Nanobody substitutions against an alpha/beta hydrolase from Blautia

Target, the Blautia alpha/beta hydrolase (possibly one domain of it): MIKENNILEKTLEIAEKGYGTYRWSYDMRSYLPVAGAMKMVQKKEYESIACGGFSAGCDMLLRAIAFTSVRCDLMILQGPWIPVLEEHAETVVSAIREKNIALRIFCGSEDDDCLPMAKQLYEAAKWGKCNVKFTVQENNRHQFPEKMYTILH

Starting nanobody, numbered sequentially along the chain: EVQLVESGGGLVQPGGSLRLSCAASGSIRSIARTAWYRQAPGKGRELVAGIDALGSTKYADSVKGRFTISRDNAKNTLYLQMNSLRPEDTAVYYCAFRMFGRSGYEFVTYWGQGTLVTVSS

All structures and binding effects described here are computed, and none has been measured.

Round 1. Changing L to G at position 54, in the nanobody's CDR2, comes out far behind the starting design in the prediction. The leucine rests against P116 and Q120 on a target helix, while the glycine variant cannot be placed reliably. Losing the side chain probably uncovers that patch and loosens the loop.

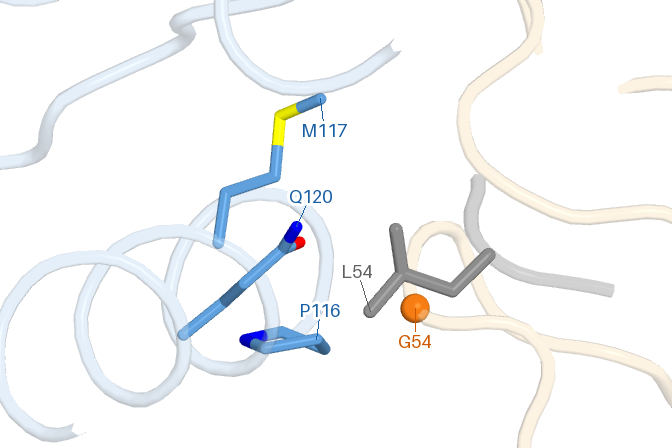
L to G at position 54 beside target P116, M117 and Q120, with the old side chain gray, the new one orange and target residues blue. Each close-up shows one of several predicted models, with close polar atoms joined by dashes; some don't hold up in repeat predictions, and the text doesn't count them.

Round 2. The pair A to I at position 32 (CDR1) and G to S at position 104 (CDR3) is predicted to impair binding. The alanine sits against target W81 and D113, and the glycine grazes target L8 and A56. The variant's binding mode is uncertain. Either larger residue might crowd its site, and the starting design stays.

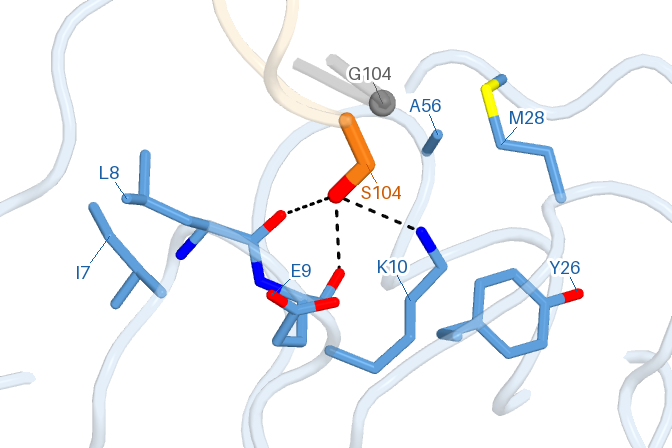
G to S at position 104, with target L8, Y26, M28 and A56.

Round 3. S to L at position 30, in CDR1, is inferior to the start by the score. The serine lies against target W81, and the leucine variant gives no dependable complex. A greasy side chain might seem a natural partner for tryptophan, but this spot may suit something small or polar.

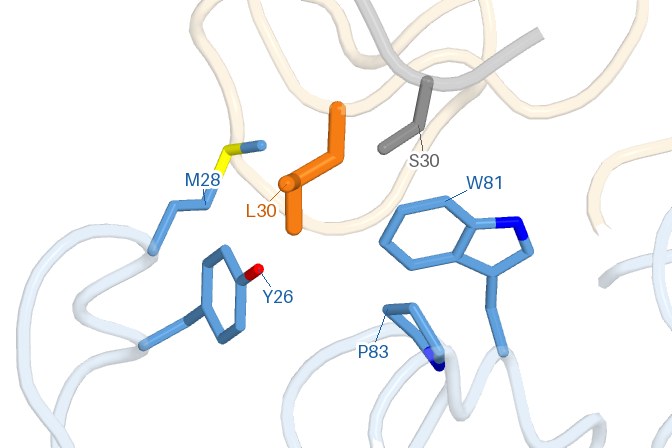
S to L at position 30, near target Y26, M28, W81 and P83.

Round 4. Combining Y to R at position 105 with F to L at position 107, both in CDR3, is predicted to be very harmful. The tyrosine leans on target F54 and hydrogen-bonds through its backbone to target H142, while the phenylalanine nestles among target W81, D113, C114 and H142. No trustworthy arrangement emerges for the variant, which probably misses one or both aromatic rings.

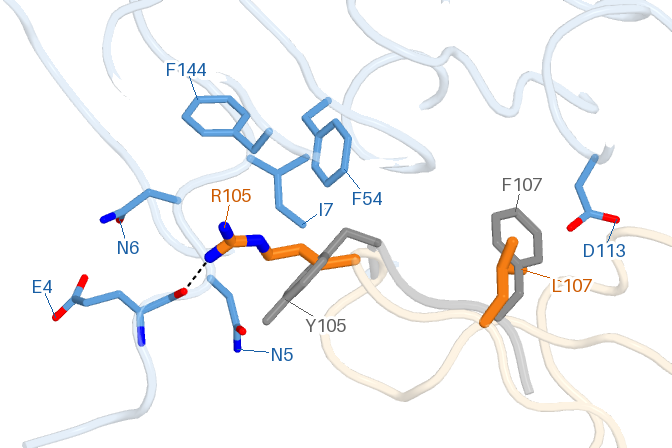
Y to R at position 105 and F to L at position 107, with target F54, D113 and F144.

Round 5. With S to T at position 30 and G to F at position 104, the design comes out behind the start in the prediction. The original residues lie by target W81 and A56 respectively, and the new ones cannot be located with confidence. Phenylalanine is the more drastic change, but the two effects are not separated.

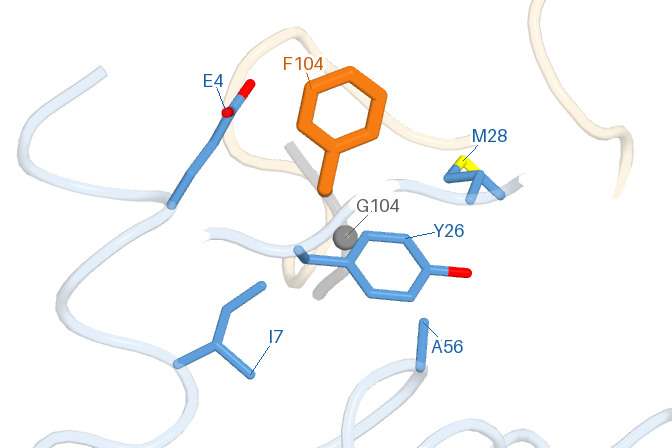
G to F at position 104, near target I7, Y26, M28 and A56.

Round 6. Y to F at position 105 is predicted to impair binding, so the starting design is still the best design so far. Only a hydroxyl is removed, yet the placement becomes uncertain. The tyrosine's contacts do not explain this, since phenylalanine could also lie against target F54 and make the backbone hydrogen bond to target H142.

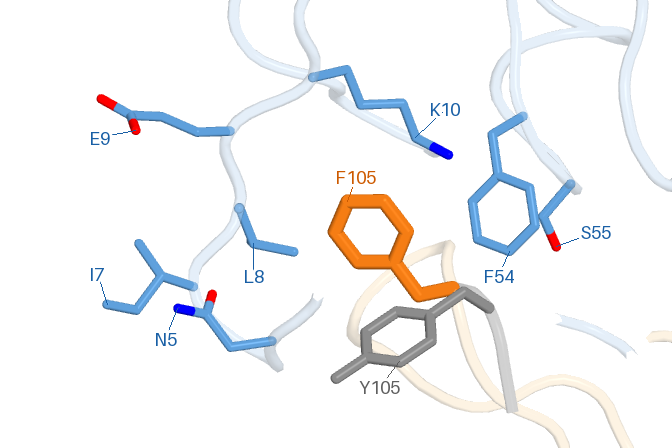
Y to F at position 105, with target L8, F54 and S55.

Round 7. L to I at position 54 is predicted to improve binding and gives a new best design so far. The isoleucine keeps leucine's contacts with target P116 and Q120 and also reaches target M117. Taken with round 1, this suggests that the helix surface needs hydrophobic cover, and that a branch nearer the backbone fits it better.

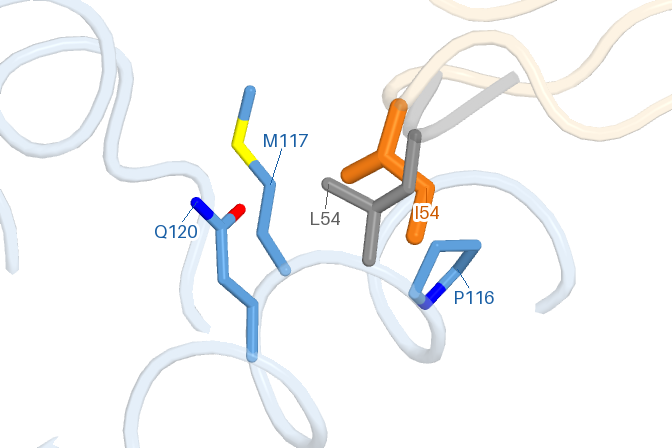
L to I at position 54, beside target P116, M117 and Q120.

Round 8. On this new background, Y to L at position 105 is inferior by the score and is dropped. The leucine only brushes target L8 and H142, giving up the contact with target F54 and the hydrogen bond to H142. The nanobody's G104 also loses a backbone hydrogen bond to target A56. The tyrosine therefore seems to help seat its neighbour as well as itself.

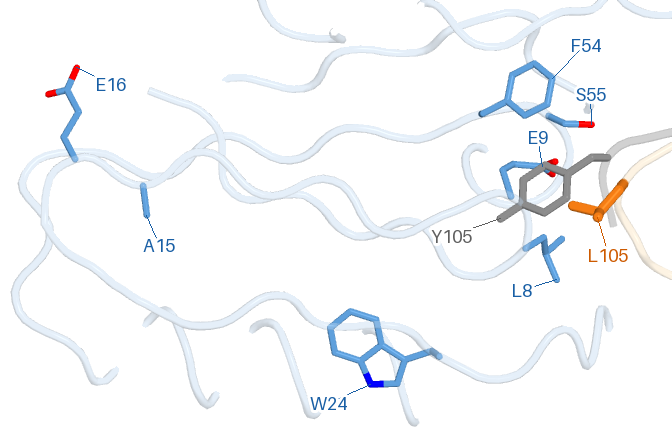
Y to L at position 105, with target L8, W24, F54 and S55.

Round 9. R to I at position 33 (CDR1), together with E to W at position 106 (CDR3), comes out far behind the best design so far in the prediction. The arginine lies along target D112 and forms a salt bridge with target D113, whereas the glutamate has no lasting contact. The variant cannot be positioned reliably. Facing acidic residues with a hydrocarbon is the likelier problem.

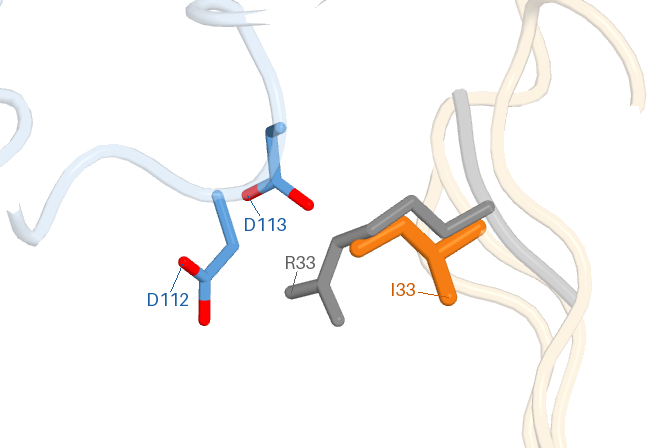
R to I at position 33, beside target D112 and D113.

Round 10. Pairing R to I at position 33 with S to D at position 103 (CDR3) is predicted to impair binding severely. The serine has no consistent partner on the target, the isoleucine cannot replace the salt bridge to target D113, and the complex is poorly defined. Isoleucine is the common factor with round 9, which strengthens the suspicion against it.

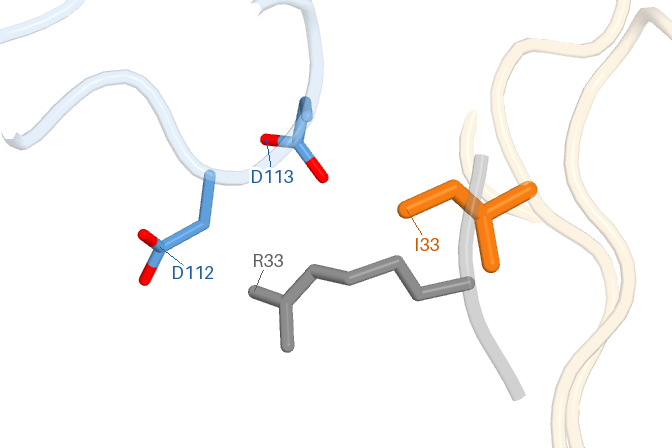
R to I at position 33, shown with target D112 and D113.

Round 11. F to L at position 100 plus R to N at position 102, both in CDR3, is superior by the score, and both enter the best design so far. The leucine stays against target W81 and trades target A56 for M28. The asparagine lightly touches target Y26 and M28, where the arginine had no stable contact. Smaller side chains may let the loop settle better, though neither substitution can be credited alone.

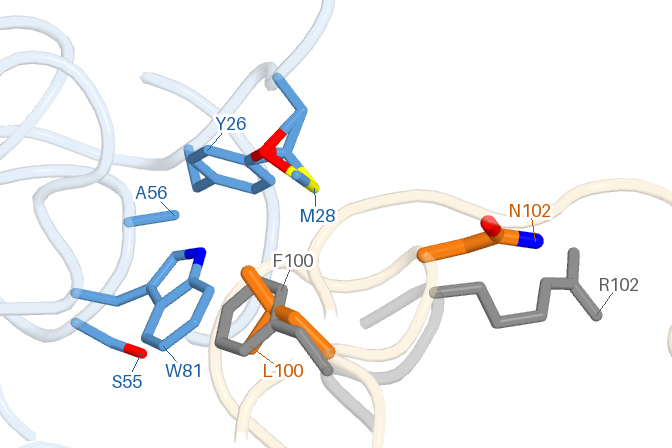
F to L at position 100 and R to N at position 102, with target Y26, M28, A56 and W81.

Round 12. R to Y at position 33 with Y to F at position 105 is predicted to be harmful and is not kept. The new tyrosine makes no steady contact, so the arginine's hold on target D112 and D113 is gone. The phenylalanine retains target F54 and the backbone hydrogen bond to target H142 but loses a contact with target Y26. Both may contribute, given rounds 6, 9 and 10.

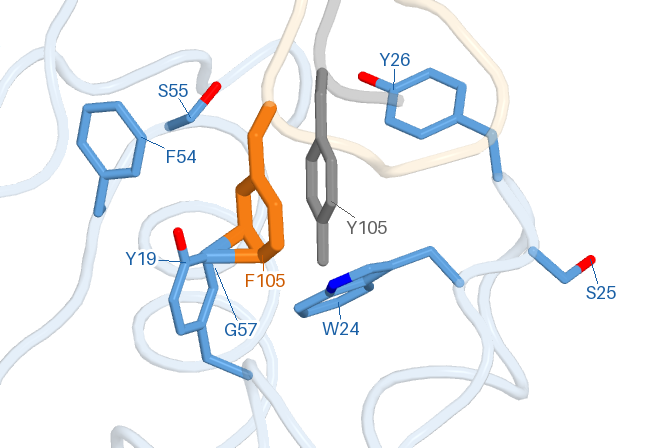
Y to F at position 105, with target W24, Y26, F54 and S55.

Round 13. Putting in A to L at position 53 (CDR2) and S to H at position 103 leaves the design far behind the best design so far in the prediction. The alanine is tucked against target W81 and M117, while the serine just skims target Y26. The variant has no reliable placement. Crowding by the leucine is plausible, although the histidine may also matter.

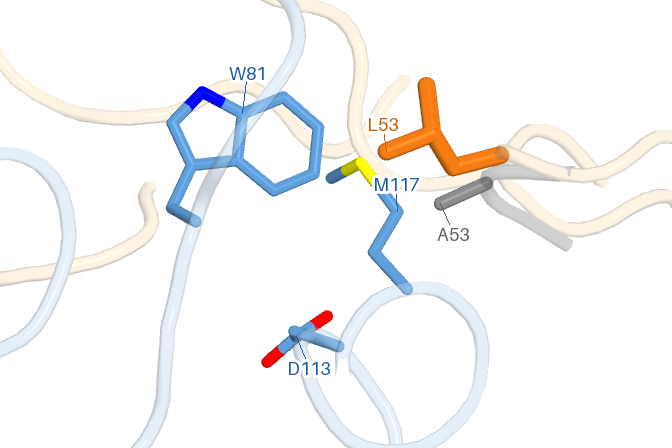
A to L at position 53, laid onto the earlier design's pose, with target W81, D113 and M117.

Round 14. S to L at position 30 with L to I at position 100 is inferior by the score. The new leucine keeps target W81, adds target Y26 and P83, and hydrogen-bonds to Y26 through its backbone. The isoleucine keeps W81 and exchanges target M28 for Y26. The nanobody shifts on the target, however, so the added contacts may come at the expense of the overall fit. Both are discarded.

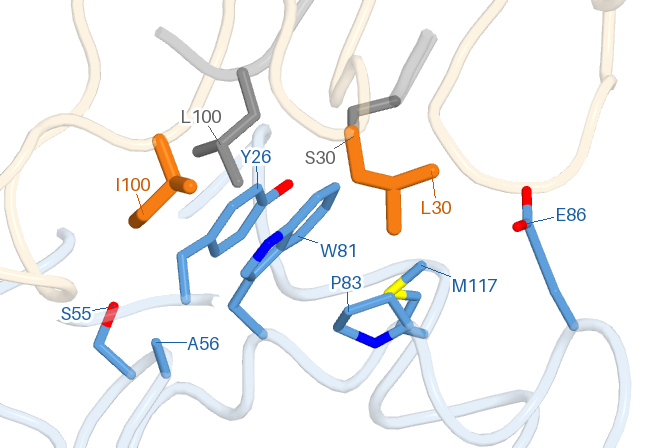
S to L at position 30 and L to I at position 100, with target Y26, W81 and P83.

Round 15. The combination of G to D at position 104 and F to Y at position 107 is predicted to be strongly harmful. In the best design so far, the glycine's backbone hydrogen-bonds to target S55 and A56, and the phenylalanine sits among target W81, D113, C114 and H142. The variant's position is unresolved. A side chain at 104 could obstruct that close approach, and there may be no room for a hydroxyl at 107.

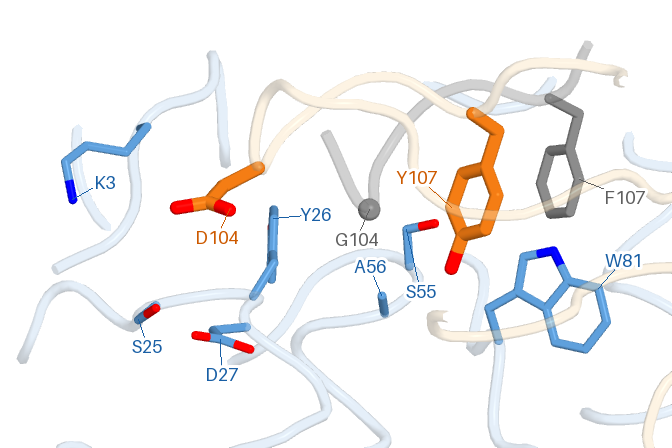
G to D at position 104 and F to Y at position 107, with target Y26, S55, A56 and W81.

Round 16. S to A at position 30 and F to D at position 107 together are far inferior by the score. The serine and phenylalanine both contact target W81, and no dependable complex is obtained without them. The aspartate is the stronger suspect, because it removes a well-surrounded ring and would put negative charge beside target D113.

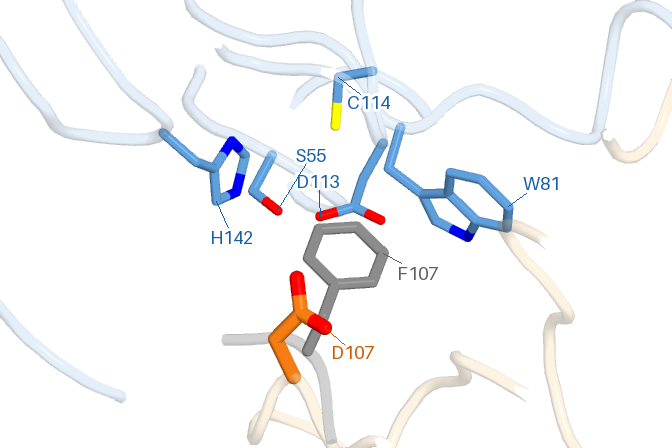
F to D at position 107, laid onto the earlier design's pose, with target W81, D113, C114 and H142.

Round 17. S to D at position 103 with E to W at position 106 comes out ahead in the prediction and becomes the best design so far. The aspartate only grazes target Y26, as the serine did. The tryptophan spreads over target F54, H142, Q143 and F144, where the glutamate had no steady partner. That aromatic packing is the likely source of the gain, though it is not tested alone. The result also points to isoleucine at 33 as the trouble in rounds 9 and 10.

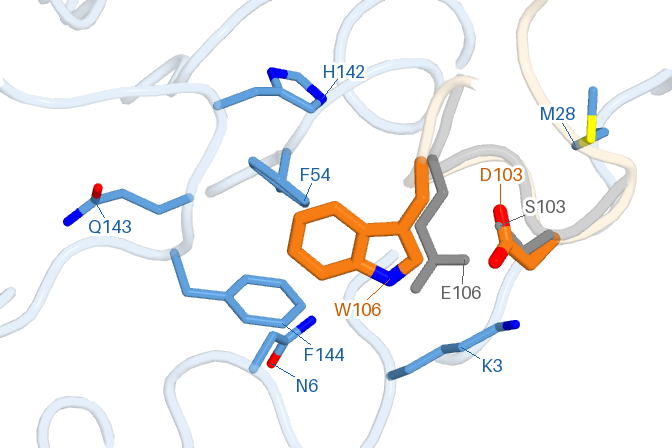
S to D at position 103 and E to W at position 106, with target F54, H142, Q143 and F144.

Round 18. A to Y at position 32 with R to K at position 33 is predicted to impair binding greatly, and neither is kept. The tyrosine loses alanine's contacts with target W81 and D113. The lysine preserves the salt bridge to D113 but no longer touches target D112. Nearby, the nanobody's S30 leaves W81 and its I31 meets target P83, which suggests that CDR1 is displaced, perhaps by the bulky ring.

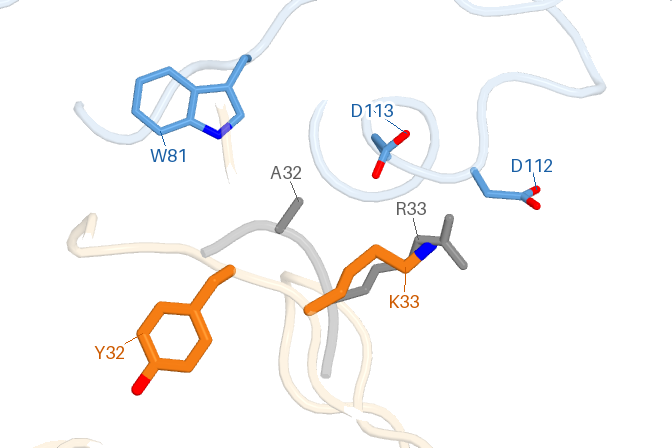
A to Y at position 32 and R to K at position 33, with target W81, D112 and D113.

The best design overall is the one from round 17, carrying I54, L100, N102, D103 and W106. It comes out far ahead of the start in the prediction, and its interface is modelled with confidence.

Final nanobody: EVQLVESGGGLVQPGGSLRLSCAASGSIRSIARTAWYRQAPGKGRELVAGIDAIGSTKYADSVKGRFTISRDNAKNTLYLQMNSLRPEDTAVYYCAFRMLGNDGYWFVTYWGQGTLVTVSS

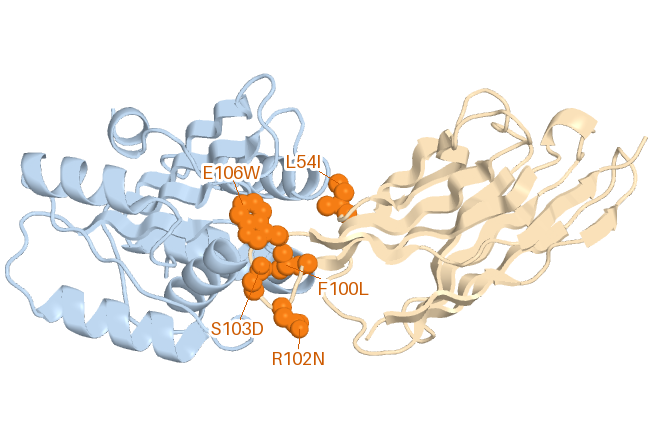
The whole final complex, with the target pale blue, the nanobody pale orange and side chains that differ from the start as orange spheres.

The predictions favor a binder that surrounds target W81 with closely fitting side chains: small ones at 30, 32 and 53, leucine at 100 and phenylalanine at 107, which also meets target D113, C114 and H142. The acidic patch at target D112 and D113 suits arginine, with the nanobody's R33 and R98 both forming salt bridges to D113. The helix surface at target P116 and M117 prefers a branched hydrophobic residue at 54, with isoleucine the best of those tried.

In CDR3, the predictions favor glycine at 104, whose backbone bonds to target S55 and A56, followed by tyrosine at 105 and tryptophan at 106 against target F54, H142 and F144. N102 and D103 have little contact of their own, and their individual value is unknown.

The predictions argue against glycine at 54, leucine at 30, and even a conservative replacement of the tyrosine at 105. On evidence from paired substitutions only, they also argue against adding bulk at 32, 53 or 104, removing the positive charge at 33, and replacing the phenylalanine at 107.